# Fitting a nanobody to a four-helix bundle

The starting design is a nanobody whose three binding loops, CDR1, CDR2 and CDR3, lie across the helices of its target, a four-helix bundle protein from Polyangium.

Target sequence: MAGDAAGVAEQIERKDSDLARQLRRAMHSVALNTAEGAGNVAGHKRQRYQSALGSACEVLACIQVAQAMRYIGGVDARVLERMDHVIATLGRLVYRRTS

Starting nanobody: QVQLVESGGGLVQAGDSLRLSCAASGRLLGIYKMGWFRQAPGKERERVASIRVLTGRTDYADSVKGRFTISRDNAKRTLYLQMNTLKPEDTAVYYCAAEFYYGAIYWGQGTQVTVSS

The predicted pose of the binder on its target:
């Protein structure tokens, strides 16, 4: 995940360094809050996954902006799939969805 | 916050095609999946097709595979459902839906599709 984000952020940085920084921070936050959620018990576990999901939303928003502005045109489909999988997994953990 | 407005429904004969449109406005950031659902009288609302915003991955109900195609335009403000080879059992109110990463699902008002034999 972190290596995948680095490649996308590098593409964005050439056009908009503030957006690239925001994407990098959000990705790091996903990793940290996911790790903390895995280590917590009971009620605090969901709270940490909720924080991770909020950061994942920021990742999604950054990517959507970058796509709309055409900062990224050659993102590896496997990178996008992995990012999508993380968001879907966190959503299931927080909201216990079956999708 | 997000508003979804469907159009393109109507009365057609079996074998005909229709194209539904869903105009999205308001707060669009954070939508992770969009889709079309339908509800026939006396039945539960069912998923017809969905598309993942980030990847473009699509999913279809078995009953419509090969006949229906979901797509989004490049501006990503309009969702489409191309419905080919329509059958009377496709008769339903069709709803556009947007699912956000936090689980909330927002619905349009629906558009009626009626397929006569």
């Amino acid at each position: 995940m972190a290596g995948d984000a680095a490649g996308v952020a590098e593409q964005i940085e050439r056009k908009d360094s503030d957006l690239a920084r925001q994407l990098r921070r959000a990705m790091h936050s996903v990793a940290l809050n996911t790790a903390e959620g895995a280590g917590n018990v009971a009620g605090h576990k969901r709270q940490r996954y909720q924080s991770a999901l909020g950061s994942a939303c920021e990742v999604l928003a950054c990517i959507q902006v970058a796509q709309a502005m055409r900062y990224i045109g050659g993102v590896d489909a496997r990178v996008l799939e992995r990012m999508d999988h993380v968001i879907a997994t966190l959503g299931r953990l927080v909201y216990r969805r079956t999708s | 916050q997000v508003q979804l407005v469907e159009s393109g429904g109507g009365l057609v004969q079996a074998g005909d095609s229709l194209r539904l449109s869903c105009a999205a406005s308001g707060r669009l950031l954070g939508i992770y999946k969009m889709g079309w659902f339908r509800q026939a009288p006396g039945k539960e609302r069912e998923r017809v097709a969905s598309i993942r915003v980030l990847t473009g991955r699509t999913d279809y109900a078995d009953s419509v595979k090969g006949r229906f195609t979901i797509s989004r335009d490049n501006a990503k403000r309009t969702l489409y459902l191309q419905m080919n080879t329509l059958k009377p059992e496709d008769t339903a109110v069709y709803y556009c839906a947007a699912e956000f990463y936090y689980g909330a699902i927002y619905w349009g008002q629906g558009t009626q599709v009626t397929v006569s034999s």

Residues are numbered sequentially along each chain, without an antibody scheme. In CDR1, Gly30 and Ile31 make backbone hydrogen bonds to target Gln64, while Tyr32 rests on target Ala88. In CDR2, Leu54 sits in a largely nonpolar patch with Thr55 alongside, and Arg52 and Arg57 form salt bridges with target Asp84 and Glu81, respectively. In CDR3, Glu99 pairs with target Arg97, Tyr101 touches target Leu53 and Cys57, and Tyr102 meets target Tyr95.

Each round makes one swap in the best design so far. All structures and binding effects are computed estimates, untested by experiment.

## CDR3 and target Tyr95

Round 1 puts serine in place of the binder's Tyr102, which leans on target Tyr95. Does this swap make the association less stable?

Prediction: No, it becomes more stable, and serine is kept. Ser102 still touches Tyr95, but the nanobody shifts: its Tyr101 leaves target Cys57, meets Ala88 and hydrogen-bonds to Asp84. The gain may come from this repositioning.

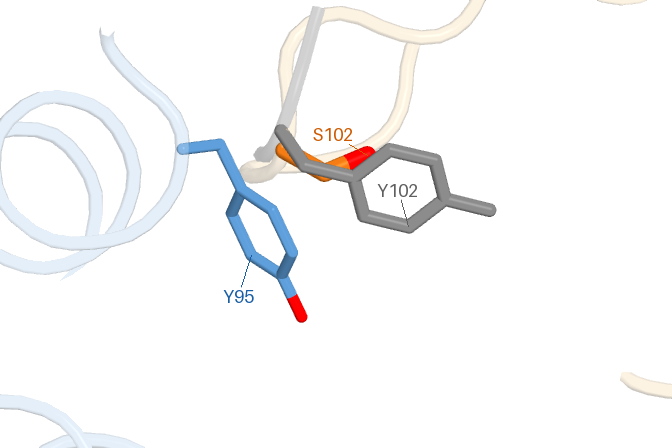
Serine (orange) in place of Tyr102 (gray) beside target Tyr95 (blue), with the old binder overlaid on the new pose. Only one of the repeated predictions is pictured each time, with dashes for its possible hydrogen bonds; the text goes by what most predictions agree on, which may be fewer bonds.

## CDR1 and CDR2, from target Asp84 to Leu60

Round 2 tries arginine in place of the binder's Tyr32, which now lies against target Asp84. Is this variant better, worse or the same at binding, compared with the best design so far?

Prediction: Better, and arginine stays. Arg32 forms a salt bridge with Asp84 and touches target Ala88. Pairing opposite charges probably outweighs any repulsion from the target's nearby Arg92.

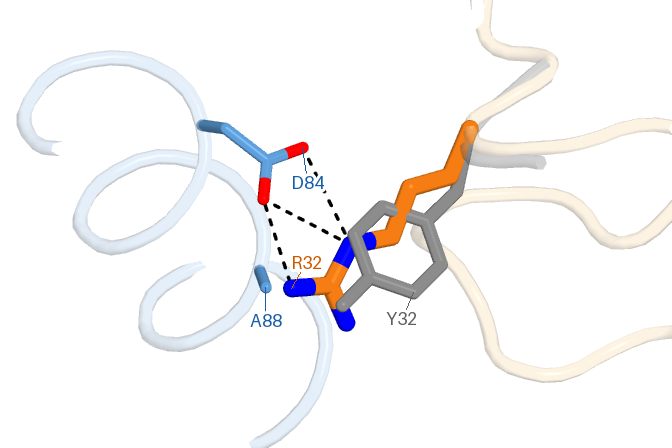
Arginine in place of Tyr32, with target Asp84 and Ala88.

Round 3 puts threonine in place of the binder's Leu54, which nestles among target Leu60, Leu80, Met83 and Asp84. Should this swap be avoided?

Prediction: Yes, binding drops sharply, so leucine stays. The variant cannot be placed reliably on the target, leaving its contacts unknown. Threonine is plausibly too short and polar for this greasy patch.

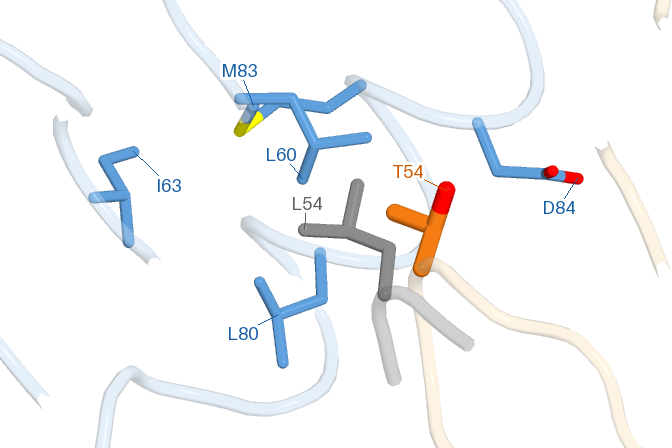
Threonine in place of Leu54, with target Leu60, Ile63, Leu80, Met83 and Asp84.

Round 4 tries methionine in place of the binder's Gly30, which only grazes target Leu60. Does this make the complex less stable?

Prediction: No, it becomes more stable, and methionine is carried forward. Met30 lies across target Leu53, Cys57 and Leu60, while binder Leu54 gains contact with target Ile63. The long, flexible side chain likely covers nonpolar surface that glycine leaves open.

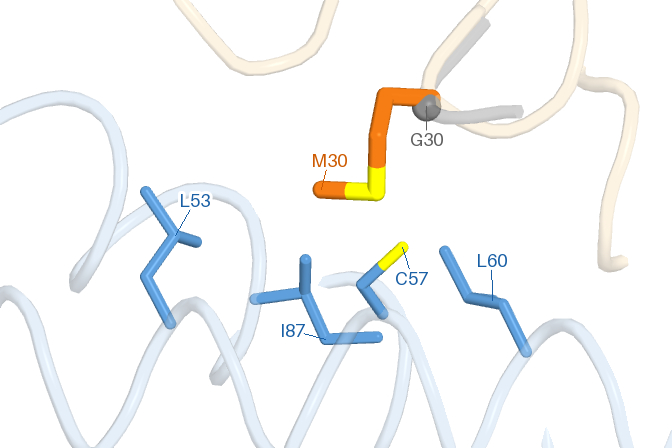
Methionine in place of Gly30, with target Leu53, Cys57, Leu60 and Ile87.

Round 5 puts tyrosine in place of the binder's Leu54, now touching target Leu60, Ile63, Met83 and Asp84. Is binding better, worse or the same?

Prediction: Worse, and leucine remains. Tyr54 keeps Leu60 and reaches target Gln64, making a hydrogen bond, but loses Ile63, Met83 and Asp84. The polar bond seems a poor trade for leucine's close fit.

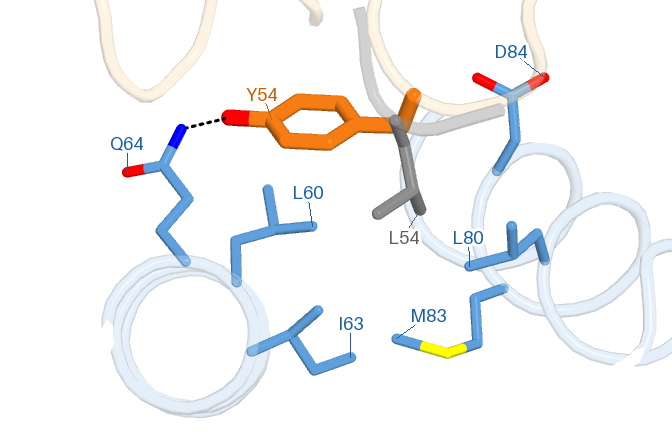
Tyrosine in place of Leu54, with target Leu60, Ile63, Gln64, Met83 and Asp84.

## Around target Glu81, Asp84 and Ile87

Round 6 tries glutamate in place of the binder's Tyr101, which contacts target Leu60, Ile87 and Ala88 and hydrogen-bonds to Asp84. Is this a swap to avoid?

Prediction: Yes, binding falls steeply, and tyrosine stays. No trustworthy bound arrangement emerges. A likely cause is that glutamate removes the ring from a nonpolar surface while bringing negative charge toward Asp84.

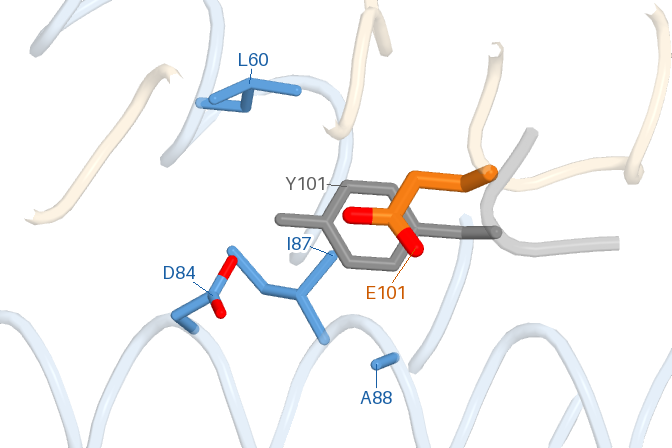
Glutamate in place of Tyr101, with target Leu60, Asp84, Ile87 and Ala88.

Round 7 puts lysine in place of the binder's Arg57, the salt-bridge partner of target Glu81. Does the association become less stable?

Prediction: No, stability is about the same, and arginine is retained. Lys57 makes no lasting contact with the target, which suggests that the bridge adds little. Salt bridges often do when water competes for both charges.

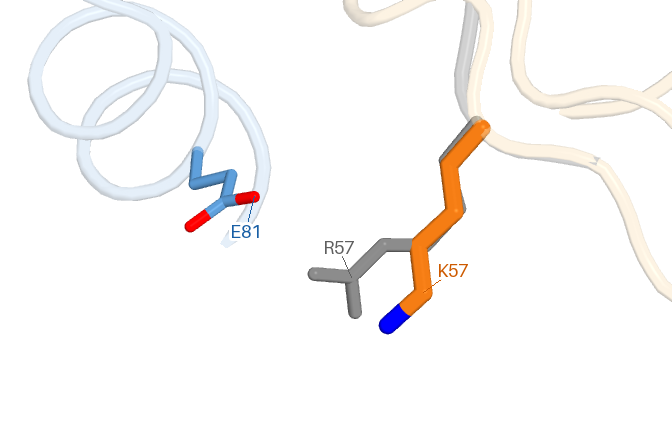
Lysine in place of Arg57, with target Glu81.

Round 8 tries arginine in place of the binder's Tyr101, which covers target Leu60, Ile87 and Ala88 and bonds to Asp84. Does the variant bind better, worse or the same?

Prediction: Far worse, so the swap is dropped. Its position on the target is too uncertain to assign contacts. Arginine could in principle pair with Asp84, but a complementary charge apparently cannot replace the aromatic ring.

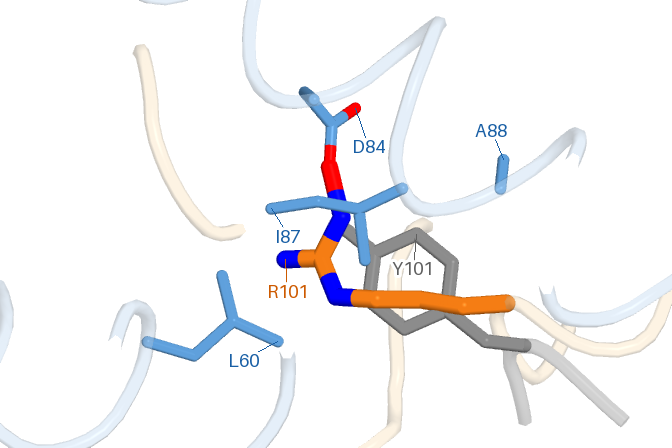
Arginine in place of Tyr101, with target Leu60, Asp84, Ile87 and Ala88.

## The surface around target Leu53 and Leu60

Round 9 puts leucine in place of the binder's Met30, which spans target Leu53, Cys57 and Leu60. Should this swap be avoided?

Prediction: Yes, binding weakens greatly, and methionine stays. Leu30 touches only Cys57. Both residues are hydrophobic, so the difference probably lies in the reach and flexibility of methionine's unbranched chain.

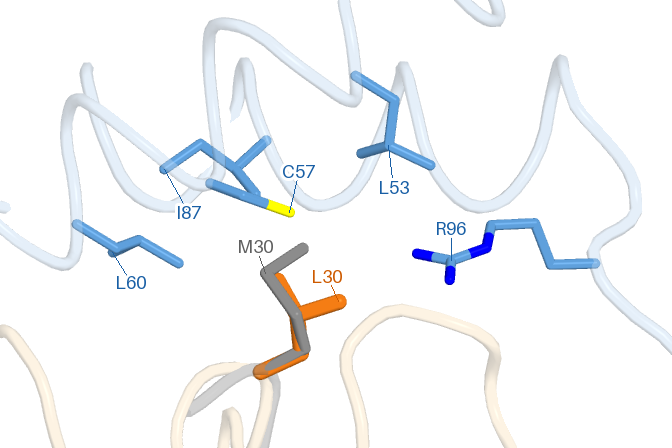
Leucine in place of Met30, with target Leu53, Cys57, Leu60, Ile87 and Arg96.

Round 10 tries isoleucine in place of the binder's Tyr101, which rests on target Leu60, Ile87 and Ala88 and hydrogen-bonds to Asp84. Does this destabilize the complex?

Prediction: Yes, it becomes far less stable, and tyrosine remains. Ile101 touches target Leu53 and Ile87, with no hydrogen bond. Elsewhere, binder Leu29 loses target Cys57 and binder Met30 loses target Leu60. Nonpolar character alone seems insufficient, and tyrosine may also help seat CDR1.

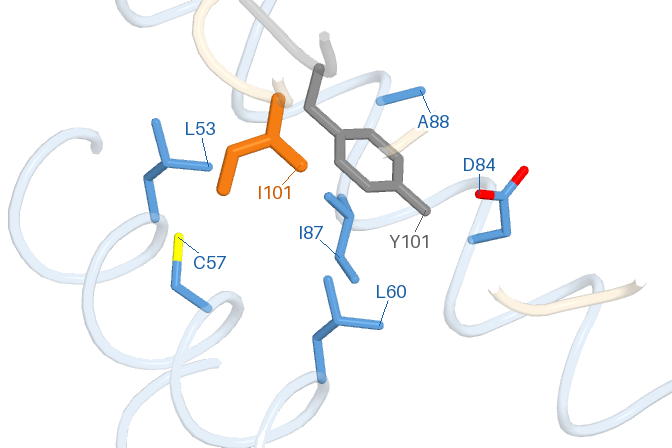
Isoleucine in place of Tyr101, with target Leu53, Cys57, Leu60, Asp84, Ile87 and Ala88.

## Along the target helix from Leu80 to Tyr95

Round 11 puts methionine in place of the binder's Thr55, which sits against target Leu80 and Glu81. Is binding better, worse or the same?

Prediction: About the same, so threonine stays. Met55 keeps those neighbors and adds target Asp84, but the extra contact brings no evident benefit.

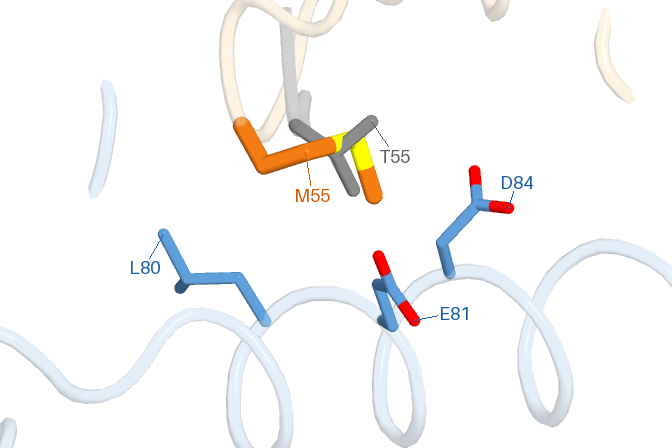
Methionine in place of Thr55, with target Leu80, Glu81 and Asp84.

Round 12 tries tryptophan in place of the binder's Ser102, which touches target Tyr95. Should tryptophan be avoided here?

Prediction: Not necessarily; it is roughly neutral, and serine is retained. Trp102 lies against target Gly91 and Tyr95. Since so large a ring is tolerated, small size alone is unlikely to explain serine's advantage over tyrosine.

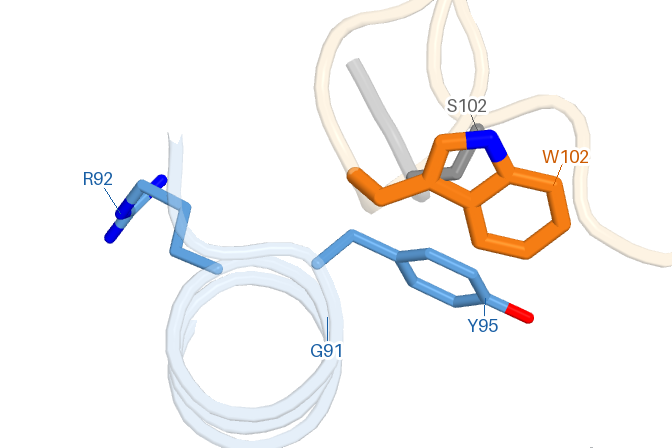
Tryptophan in place of Ser102, with target Gly91, Arg92 and Tyr95.

Round 13 puts tyrosine in place of the binder's Arg52, which forms a salt bridge with target Asp84. Does this make the association less stable?

Prediction: No, stability is about the same, and arginine stays. Tyr52 only brushes Asp84. The bridge may be dispensable because binder Arg32 and Tyr101 already engage that aspartate.

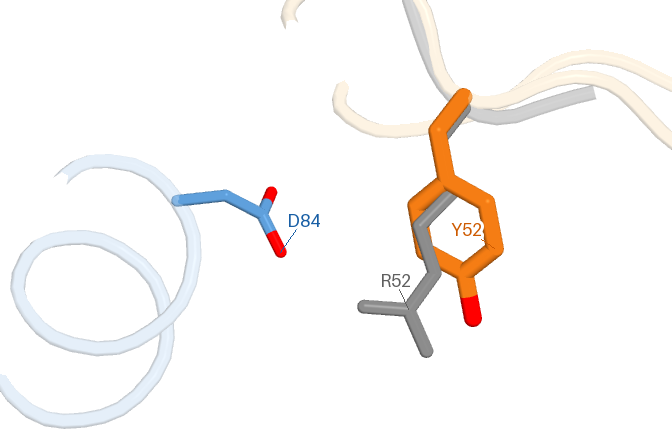
Tyrosine in place of Arg52, with target Asp84.

Round 14 tries phenylalanine in place of the binder's Leu54, which contacts target Leu60, Ile63, Met83 and Asp84. Is this variant better, worse or the same at binding?

Prediction: Worse, so leucine remains. Phe54 keeps those contacts and reaches target Leu80, while binder Thr55 picks up Asp84. The contacts do not explain the loss, though a rigid ring may fit less comfortably.

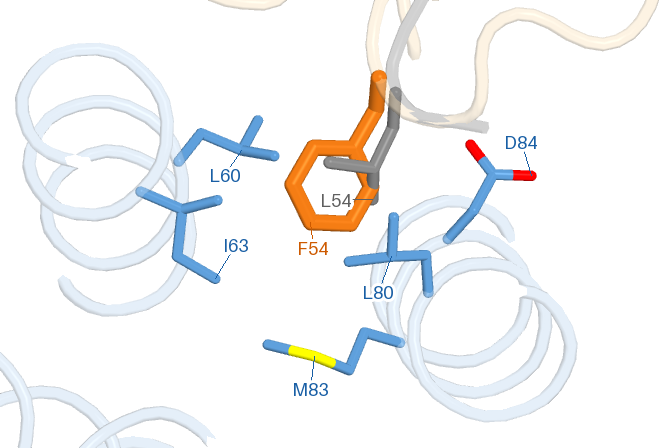
Phenylalanine in place of Leu54, with target Leu60, Ile63, Leu80, Met83 and Asp84.

Round 15 puts valine in place of the binder's Ser102, the neighbor of target Tyr95. Is this a swap to avoid?

Prediction: Not necessarily; binding is about unchanged, and serine stays. Val102 only skims target Leu53, Gly91 and Tyr95, suggesting that close contact here matters little.

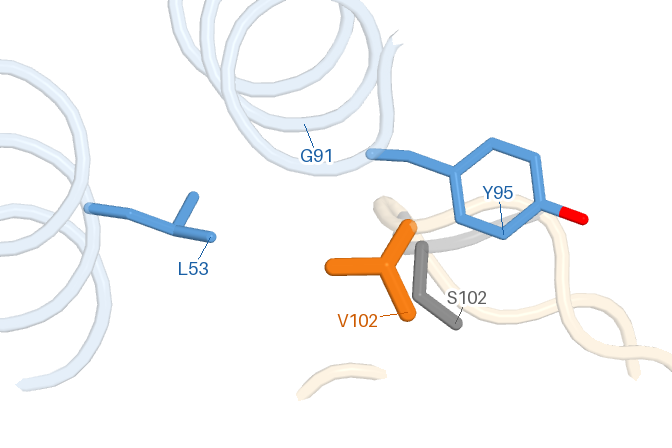
Valine in place of Ser102, with target Leu53, Gly91 and Tyr95.

## CDR1 and target Ala61

Round 16 tries valine in place of the binder's Leu29, which rests against target Cys57, Leu60 and Ala61. Does the association become less stable?

Prediction: No, it becomes more stable, and valine is kept. Val29 preserves those contacts and adds a backbone hydrogen bond to target Gln64. The shorter side chain may let the backbone settle into a better bonding position.

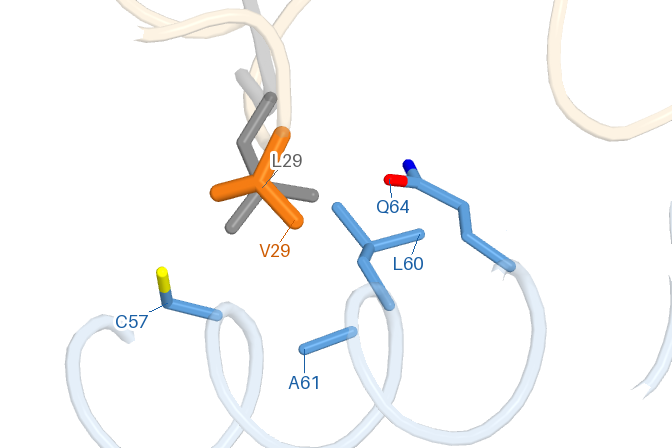
Valine in place of Leu29, with target Cys57, Leu60, Ala61 and Gln64.

## The whole interface

The best design overall has valine in place of Leu29, methionine in place of Gly30, arginine in place of Tyr32 and serine in place of Tyr102. It is predicted to bind far better than the starting design, and its interface is modeled with confidence.

Final nanobody: QVQLVESGGGLVQAGDSLRLSCAASGRLVMIRKMGWFRQAPGKERERVASIRVLTGRTDYADSVKGRFTISRDNAKRTLYLQMNTLKPEDTAVYYCAAEFYSGAIYWGQGTQVTVSS

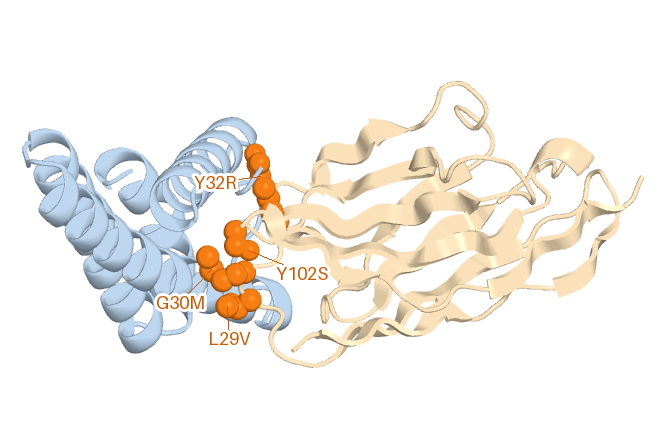
The final complex, with the target pale blue, the binder pale orange and the side chains that differ from the start as orange spheres.

The predictions favor a binder that fits the nonpolar surface around target Leu60 and offers polar partners to target Asp84 and Gln64. On the binder, that means flexible methionine at 30, leucine at 54, and tyrosine at 101, which combines a ring with a hydrogen bond to Asp84. Positively charged arginine at 32 also engages Asp84, and compact valine at 29 bonds to Gln64 through its backbone.

Binder positions 52, 55 and 57 tolerate the single swaps tried, and at 102 serine is favored over tyrosine, with tryptophan and valine about equal to serine. The predictions argue against glycine or leucine at 30, threonine or an aromatic ring at 54, and a charged residue or isoleucine at 101. At these positions, the shape of a side chain appears to matter as much as its hydrophobicity.